The target was a cupin from Bacillaceae, with the sequence: MKFFRFEKEVGFPIKQFDSKEAHYIKVWRSKQENNVGFIQIDAGGVVGYHQATVQQLFIVVQGEGWVTGTDREKISIKSGEGVMWEEGEWHESGSENGMLAIVIESESIDPSLLQEK

The starting design was a 91-residue minibinder, with the sequence: NLRGYTLDELAEVVKENIEEVKNAKYVSFALMMDIGEPAVPIIDKAEAAGFDASKLEERLKRPQSKEEILEFLYELLETAEEVAEWLRRNQ

Here is the predicted structure of the unmutated complex.
Amino acid sequence: MKFFRFEKEVGFPIKQFDSKEAHYIKVWRSKQENNVGFIQIDAGGVVGYHQATVQQLFIVVQGEGWVTGTDREKISIKSGEGVMWEEGEWHESGSENGMLAIVIESESIDPSLLQEK
Amino acid sequence: NLRGYTLDELAEVVKENIEEVKNAKYVSFALMMDIGEPAVPIIDKAEAAGFDASKLEERLKRPQSKEEILEFLYELLETAEEVAEWLRRNQ
Repeated sequence: MKFFRFEKEVGFPIKQFDSKEAHYIKVWRSKQENNVGFIQIDAGGVVGYHQATVQQLFIVVQGEGWVTGTDREKISIKSGEGVMWEEGEWHESGSENGMLAIVIESESIDPSLLQEK
Repeated sequence: NLRGYTLDELAEVVKENIEEVKNAKYVSFALMMDIGEPAVPIIDKAEAAGFDASKLEERLKRPQSKEEILEFLYELLETAEEVAEWLRRNQ
């Protein structure tokens, strides 16, 4: 039995996409391009506007914030909620007070397993 | 995380990133994060040693094509190796 840490202190800052006050924590990588990580967005933080290269599931596990699609219209999101972006969709995320999310990238994400809001 | 890595160890991570990008169908968000992980401490160490890394820092902030990402990584690798050699000569 081995124990691990997943807080921002074991991650690293996100500098791409004009991001600010956001950290990435690695969880999973595979040869089949199934990737999992945490994103910690601190108060006033943003993961800047960029294009999804594969479908991506963003699940808020703590706190609340906002997400956008291509139109950059901010939509509120909170703990227990998630958004899926399609391949090629431009998106952005941020939080005034802080937000922790799981990010899953996979060609195999099946939204029929998920409950739509 | 790469806290405590030497420039030589960081250069090895960059070499792995180069191979991963060459073999990738697309540069995913996760791969972009893996690219950024060694880039930050390399830029910081280069600047602490008196090298001008401002161009690398600016290129890191902007998403680029796969070809431009490879060019960035080759430049980043060259910087890490150059700074490491300079430090060995000046100690």

The site spanned several target strands and a loop running from Gly11 to Asp18. The binder's second helix supplied most of the contacts, placing Phe29 and Met33 against largely nonpolar side chains and pairing Asp34 and Glu37 with a basic patch formed by target Lys26 and Arg29. Its third helix ran beside the target loop, and its N-terminus reached target Glu9 and Val10. All structures, and the verdicts on binding drawn from them, were computed rather than measured.

In the presence of the first binder edit, Glu37Ile, predicted binding was greatly diminished relative to the starting design. The glutamate had rested against target Phe12 and formed a salt bridge with target Lys26, whereas with isoleucine the binder could not be placed reliably. Loss of the charge pair was a plausible cause, and the edit was discarded.

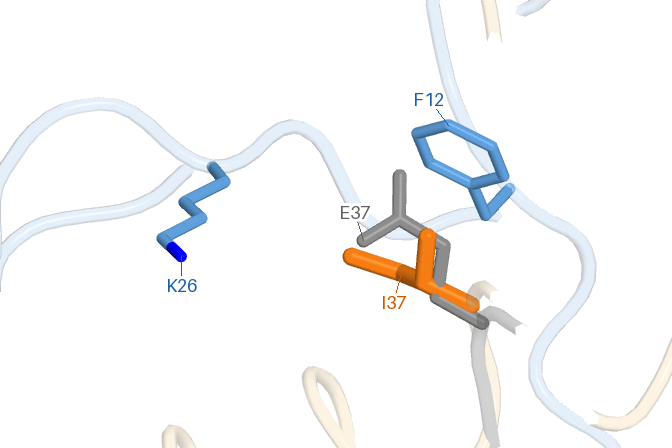
Binder edit Glu37Ile with target Phe12 and Lys26, showing the old side chain in gray, the new one in orange and target residues in blue. In every panel, a dashed line is a polar contact in that particular model; the text goes by what most predictions agree on, which may be fewer bonds.

The Tyr26Ser variant was expected to bind more strongly than the starting design. From a binder loop, the tyrosine had contacted target Glu33, Thr53 and Val54. Serine touched only Thr53, and binder Pro63 also lost its contact with target Phe17. A gain despite reduced contact suggested that the bulky ring had fitted poorly here. This became the best design so far.

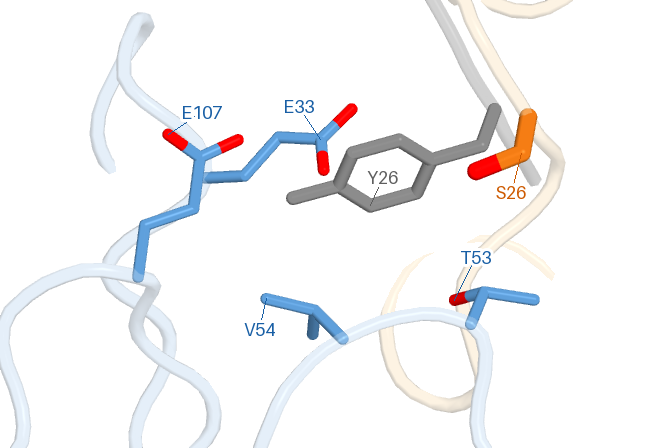
Tyr26Ser with target Glu33, Thr53, Val54 and Glu107.

For Ser26Gln, the modelled consequence was that binding held about level. Glutamine lay against target Thr53 as serine had, implying that a short or a longer polar side chain could serve. Serine was retained.

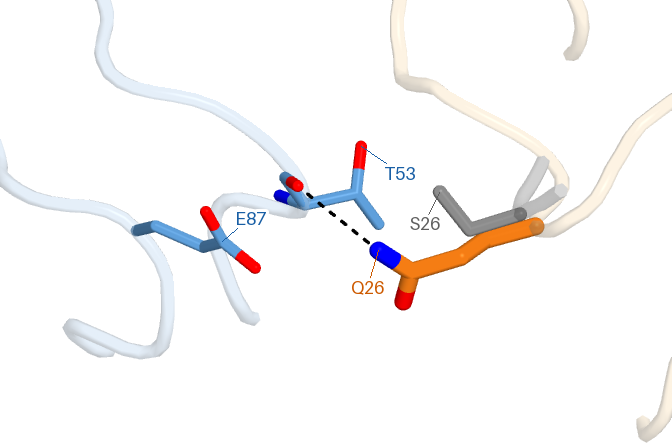
Ser26Gln with target Thr53 and Glu87.

Phe29Tyr was computed to be strongly unfavorable and was rejected. The new ring kept the contacts with target Phe17, Tyr24, Ile39, Val47 and His50, and the backbone still hydrogen-bonded to target Glu105, but binder Lys61 lost its backbone hydrogen bond with target Asp18. A hydroxyl is costly to bury without a partner, which may explain why this mostly hydrophobic pocket preferred phenylalanine.

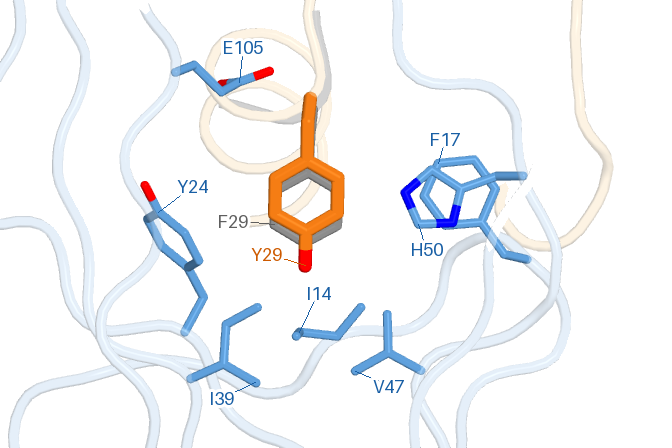
Phe29Tyr among target residues including Phe17, Tyr24, Ile39, Val47 and His50.

The binder with Met32Ala was predicted to bind about as avidly as the best design so far. Shortening this second-helix residue removed its packing against target Gln16 and Phe17 but preserved its backbone hydrogen bond to Gln16. The side chain thus seemed to contribute little, although methionine was kept.

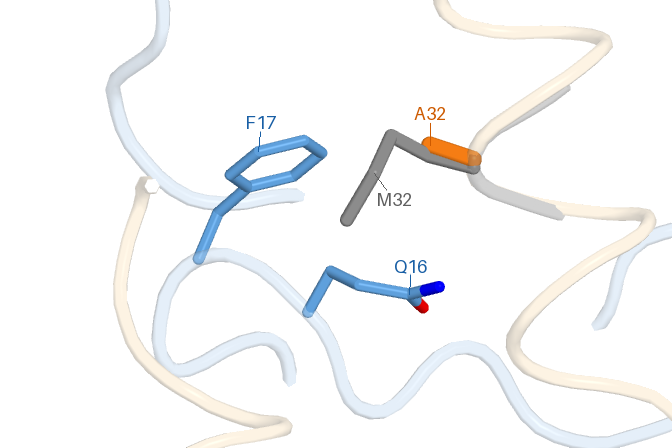
Met32Ala with target Gln16 and Phe17.

After Glu37Val, modelled binding deteriorated sharply. Valine still touched target Phe12 but could not pair with target Lys26. Among other shifts, binder Met33 left target Phe12 and binder Arg3 lost its hydrogen bond to target Glu9, while binder Glu20 gained a salt bridge with target Arg29. Nonpolar contact alone appeared insufficient at position 37, and glutamate stayed.

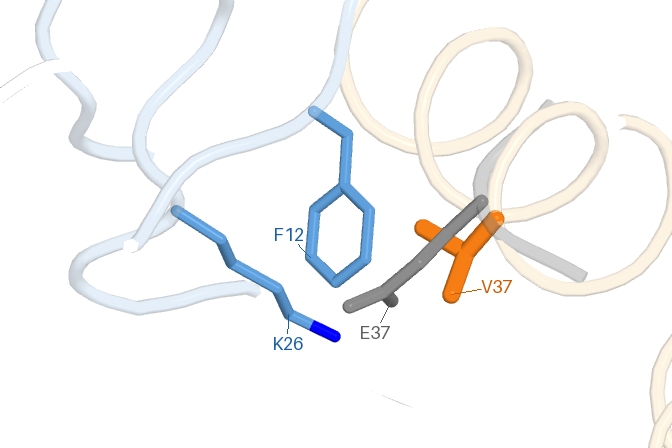
Glu37Val with target Phe12 and Lys26.

With Glu37Met, predicted binding was greatly diminished, and no dependable bound arrangement emerged. Methionine suits a helix better than the β-branched isoleucine and valine, so branching could not account for all three results. Their common feature was the loss of the carboxylate facing target Lys26, which pointed to that salt bridge as important. The edit was dropped.

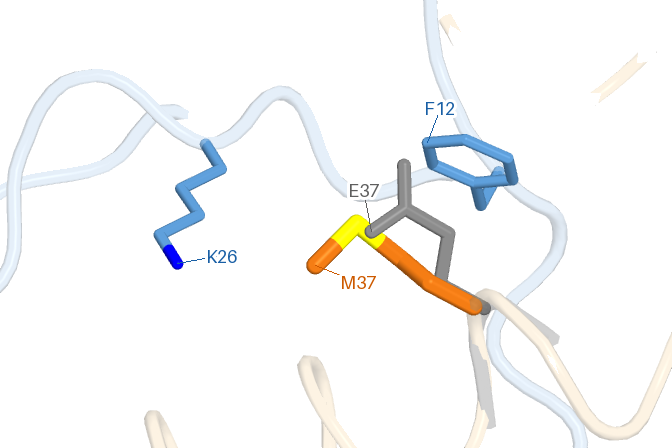
Glu37Met with target Phe12 and Lys26.

The Trp86Tyr variant was expected to bind on par with the best design so far. Neither aromatic residue made lasting contact with the target from this position in the fourth helix, and the edit was not carried forward.

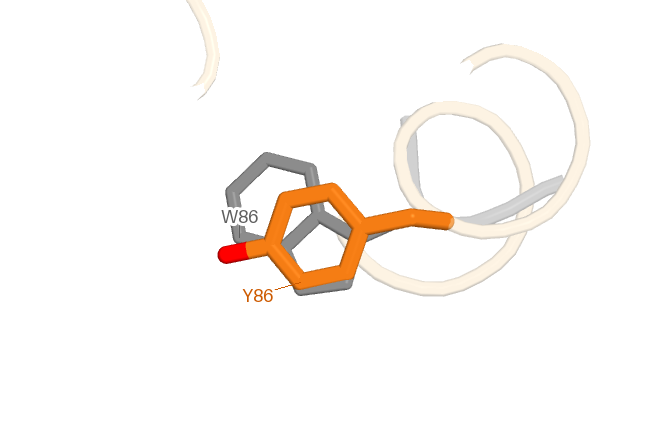
Trp86Tyr, with no target residue near enough to draw.

For Ala30Ile, the computed consequence was much worse binding. In the second helix, alanine had packed against target Arg29 and Asn35 while its backbone hydrogen-bonded to target Arg29 and Glu105. Isoleucine added packing against target Tyr24 and Glu105, and new polar contacts appeared elsewhere, but the backbone bond to Arg29 was lost. The branched side chain probably crowded a place where the helix approached the target closely, and it was rejected.

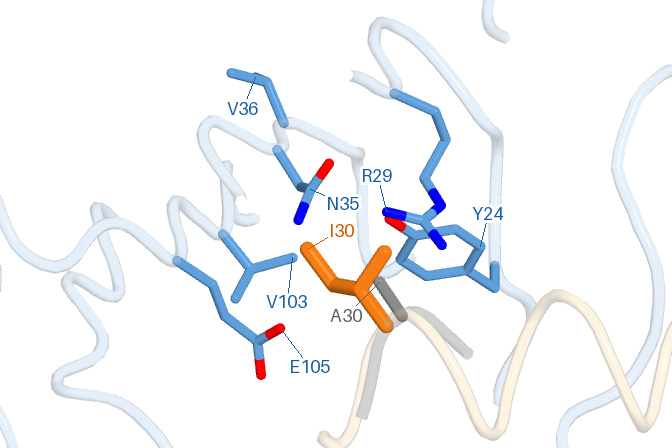
Ala30Ile with target residues including Tyr24, Arg29, Asn35 and Glu105.

Asn1Ser had essentially no predicted effect. The terminal asparagine had lain against target Val10 and hydrogen-bonded to its backbone, whereas serine only grazed it. Those contacts seemed dispensable, perhaps because chain ends tend to be mobile. Asparagine remained.

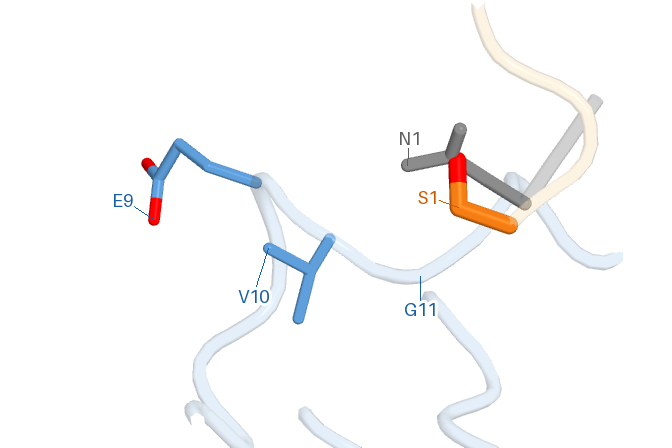
Asn1Ser with target Glu9, Val10 and Gly11.

The binder with Ala30Met was predicted to bind less avidly than the best design so far. Methionine reached target Tyr24 as well as Arg29 and Asn35, but the backbone hydrogen bonds at this position disappeared, as did the one between binder Lys61 and target Asp18. Added bulk again seemed to disturb the fit, though the flexible methionine cost less than isoleucine. It was not kept.

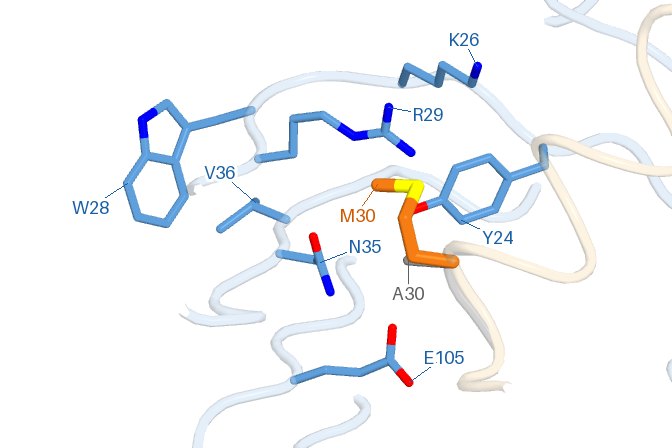
Ala30Met with target residues including Tyr24, Arg29, Asn35 and Glu105.

After Glu47Lys, modelled binding remained comparable. Farther along the second helix, neither residue engaged the target consistently, which probably explained why a charge reversal was tolerated. Binder Pro63 regained contact with target Phe17 without evident benefit, and the edit was set aside.

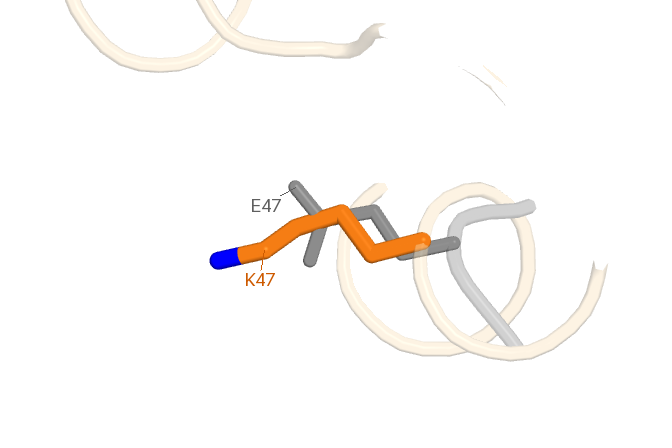
Glu47Lys, with no target residue near enough to draw.

In the presence of Ala30Gly, predicted binding was enhanced. Glycine kept the backbone hydrogen bond to target Glu105 but gave up alanine's contacts with target Arg29 and Asn35. That arginine instead formed a salt bridge with binder Glu20 and packed against binder Leu31, while binder Phe29 lost touch with target Val47. Removing the methyl group may have let the helix settle more comfortably, outweighing glycine's usual cost to helix stability. The salt bridge alone was an unlikely explanation, since it had also appeared with Ala30Ile. Carrying Ser26 and Gly30, this became the best design so far.

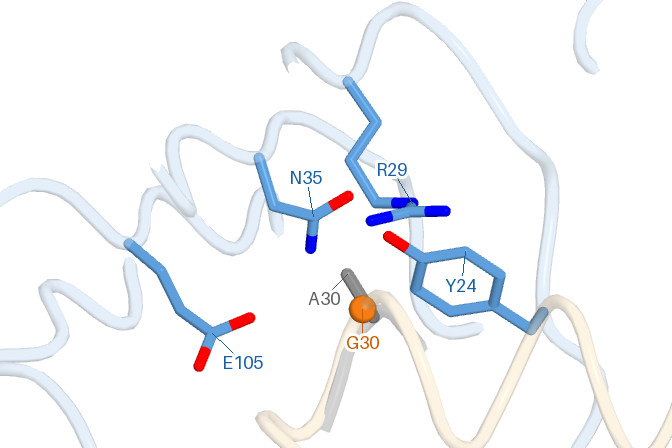
Ala30Gly with target Tyr24, Arg29, Asn35 and Glu105.

The Pro63Met variant was expected to bind more strongly than that design. The proline, in the loop after the third helix, no longer had a persistent target contact, and methionine merely brushed target Gln16. The contacts therefore did not explain the gain, although replacing proline might have relaxed the neighboring backbone. The edit joined Ser26 and Gly30 in the best design so far.

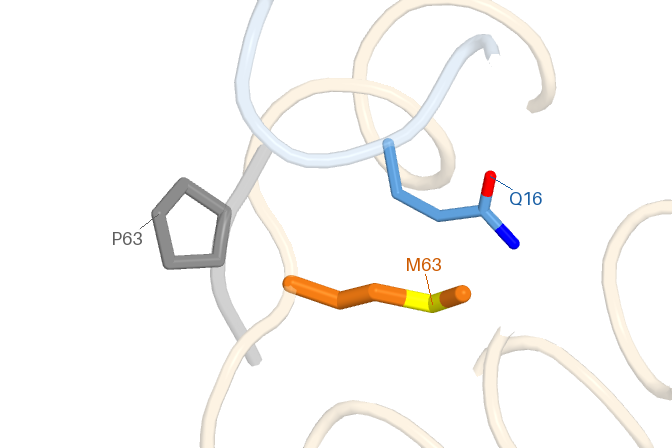
Pro63Met with target Gln16.

For Ile35Val, the prediction was that binding held. Both second-helix residues made only glancing contact with target Gln16, so the slightly smaller side chain had little to lose. Isoleucine was retained.

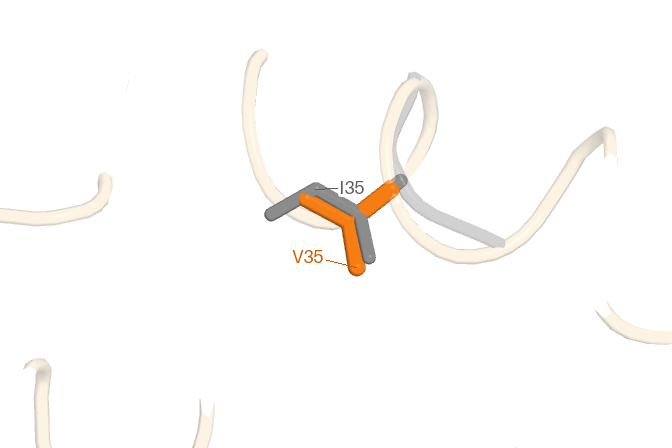
Ile35Val, with no target residue near enough to draw.

Glu20Trp was computed to be unfavorable. In the first helix, it exchanged the salt bridge with target Arg29 for packing against target Arg29 and Lys31. Binder Leu31 lost its contact with the arginine, and binder Phe29 its contact with target Val103. This basic surface seemed better served by a carboxylate than by a large ring, so glutamate stayed.

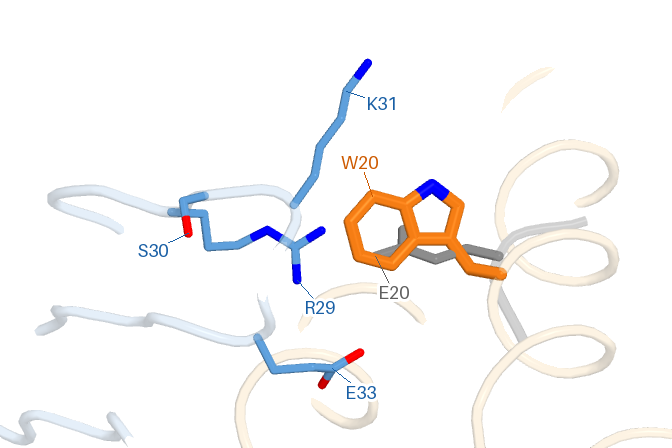
Glu20Trp with target Arg29, Ser30, Lys31 and Glu33.

The binder with Phe29Tyr, now alongside Gly30 and Met63, was predicted to bind less avidly than the best design so far. Tyrosine kept most of the pocket contacts but traded packing against target Val103 for packing against target Glu105. The penalty was smaller than before, yet again suggested a poorly accommodated hydroxyl, and the edit was rejected.

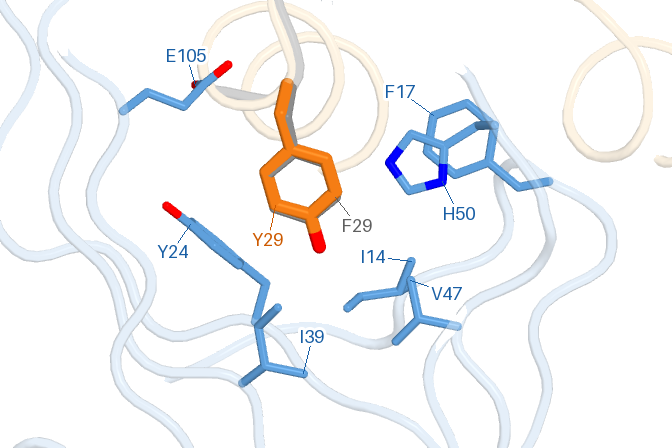
Phe29Tyr among target residues including Phe17, Tyr24, Ile39, His50 and Glu105.

After Arg3Tyr, modelled binding remained comparable. The arginine's hydrogen bond to the backbone of target Glu9 gave way to faint contacts with target Gly11 and Pro13, and binder Asn1 gained a hydrogen bond to the backbone of that glycine. The N-terminal loop again seemed tolerant of change, and arginine was kept.

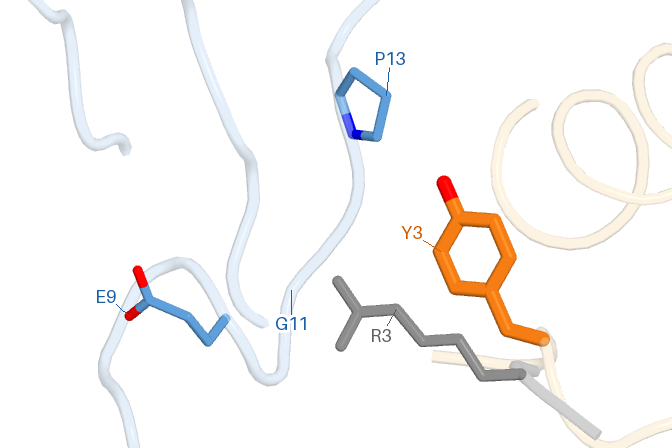
Arg3Tyr with target Glu9, Gly11 and Pro13.

The best design overall combined Tyr26Ser, Ala30Gly and Pro63Met. It was predicted to bind far better than the starting design, through a confidently modelled interface.

Its sequence was: NLRGYTLDELAEVVKENIEEVKNAKSVSFGLMMDIGEPAVPIIDKAEAAGFDASKLEERLKRMQSKEEILEFLYELLETAEEVAEWLRRNQ

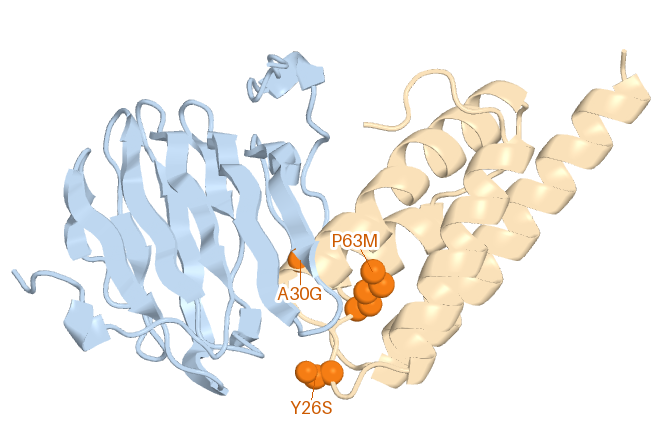
The final complex, with the target in pale blue, the binder in pale orange and side chains that differ from the start as orange spheres.

Taken together, the predictions favored a binder whose second helix placed phenylalanine at position 29 in the pocket lined by target Phe17, Tyr24, Ile39 and His50, followed by glycine at position 30, with both backbones hydrogen-bonded to target Glu105. They also favored acidic partners for the basic patch, with binder Glu37 facing target Lys26 and binder Glu20 facing target Arg29. Binder Met33, Asp34, Leu60 and Lys61 supplied further contacts but were never edited, so their preferences remained untested. At the margins, serine or glutamine was preferred to tyrosine at binder position 26, and methionine to proline at 63, while positions 1, 3, 32, 35, 47 and 86 tolerated the edits tried. The changes the predictions disfavored were a ring hydroxyl at 29, bulk at 30, a nonpolar residue at 37 and tryptophan at 20, even where these created new contacts.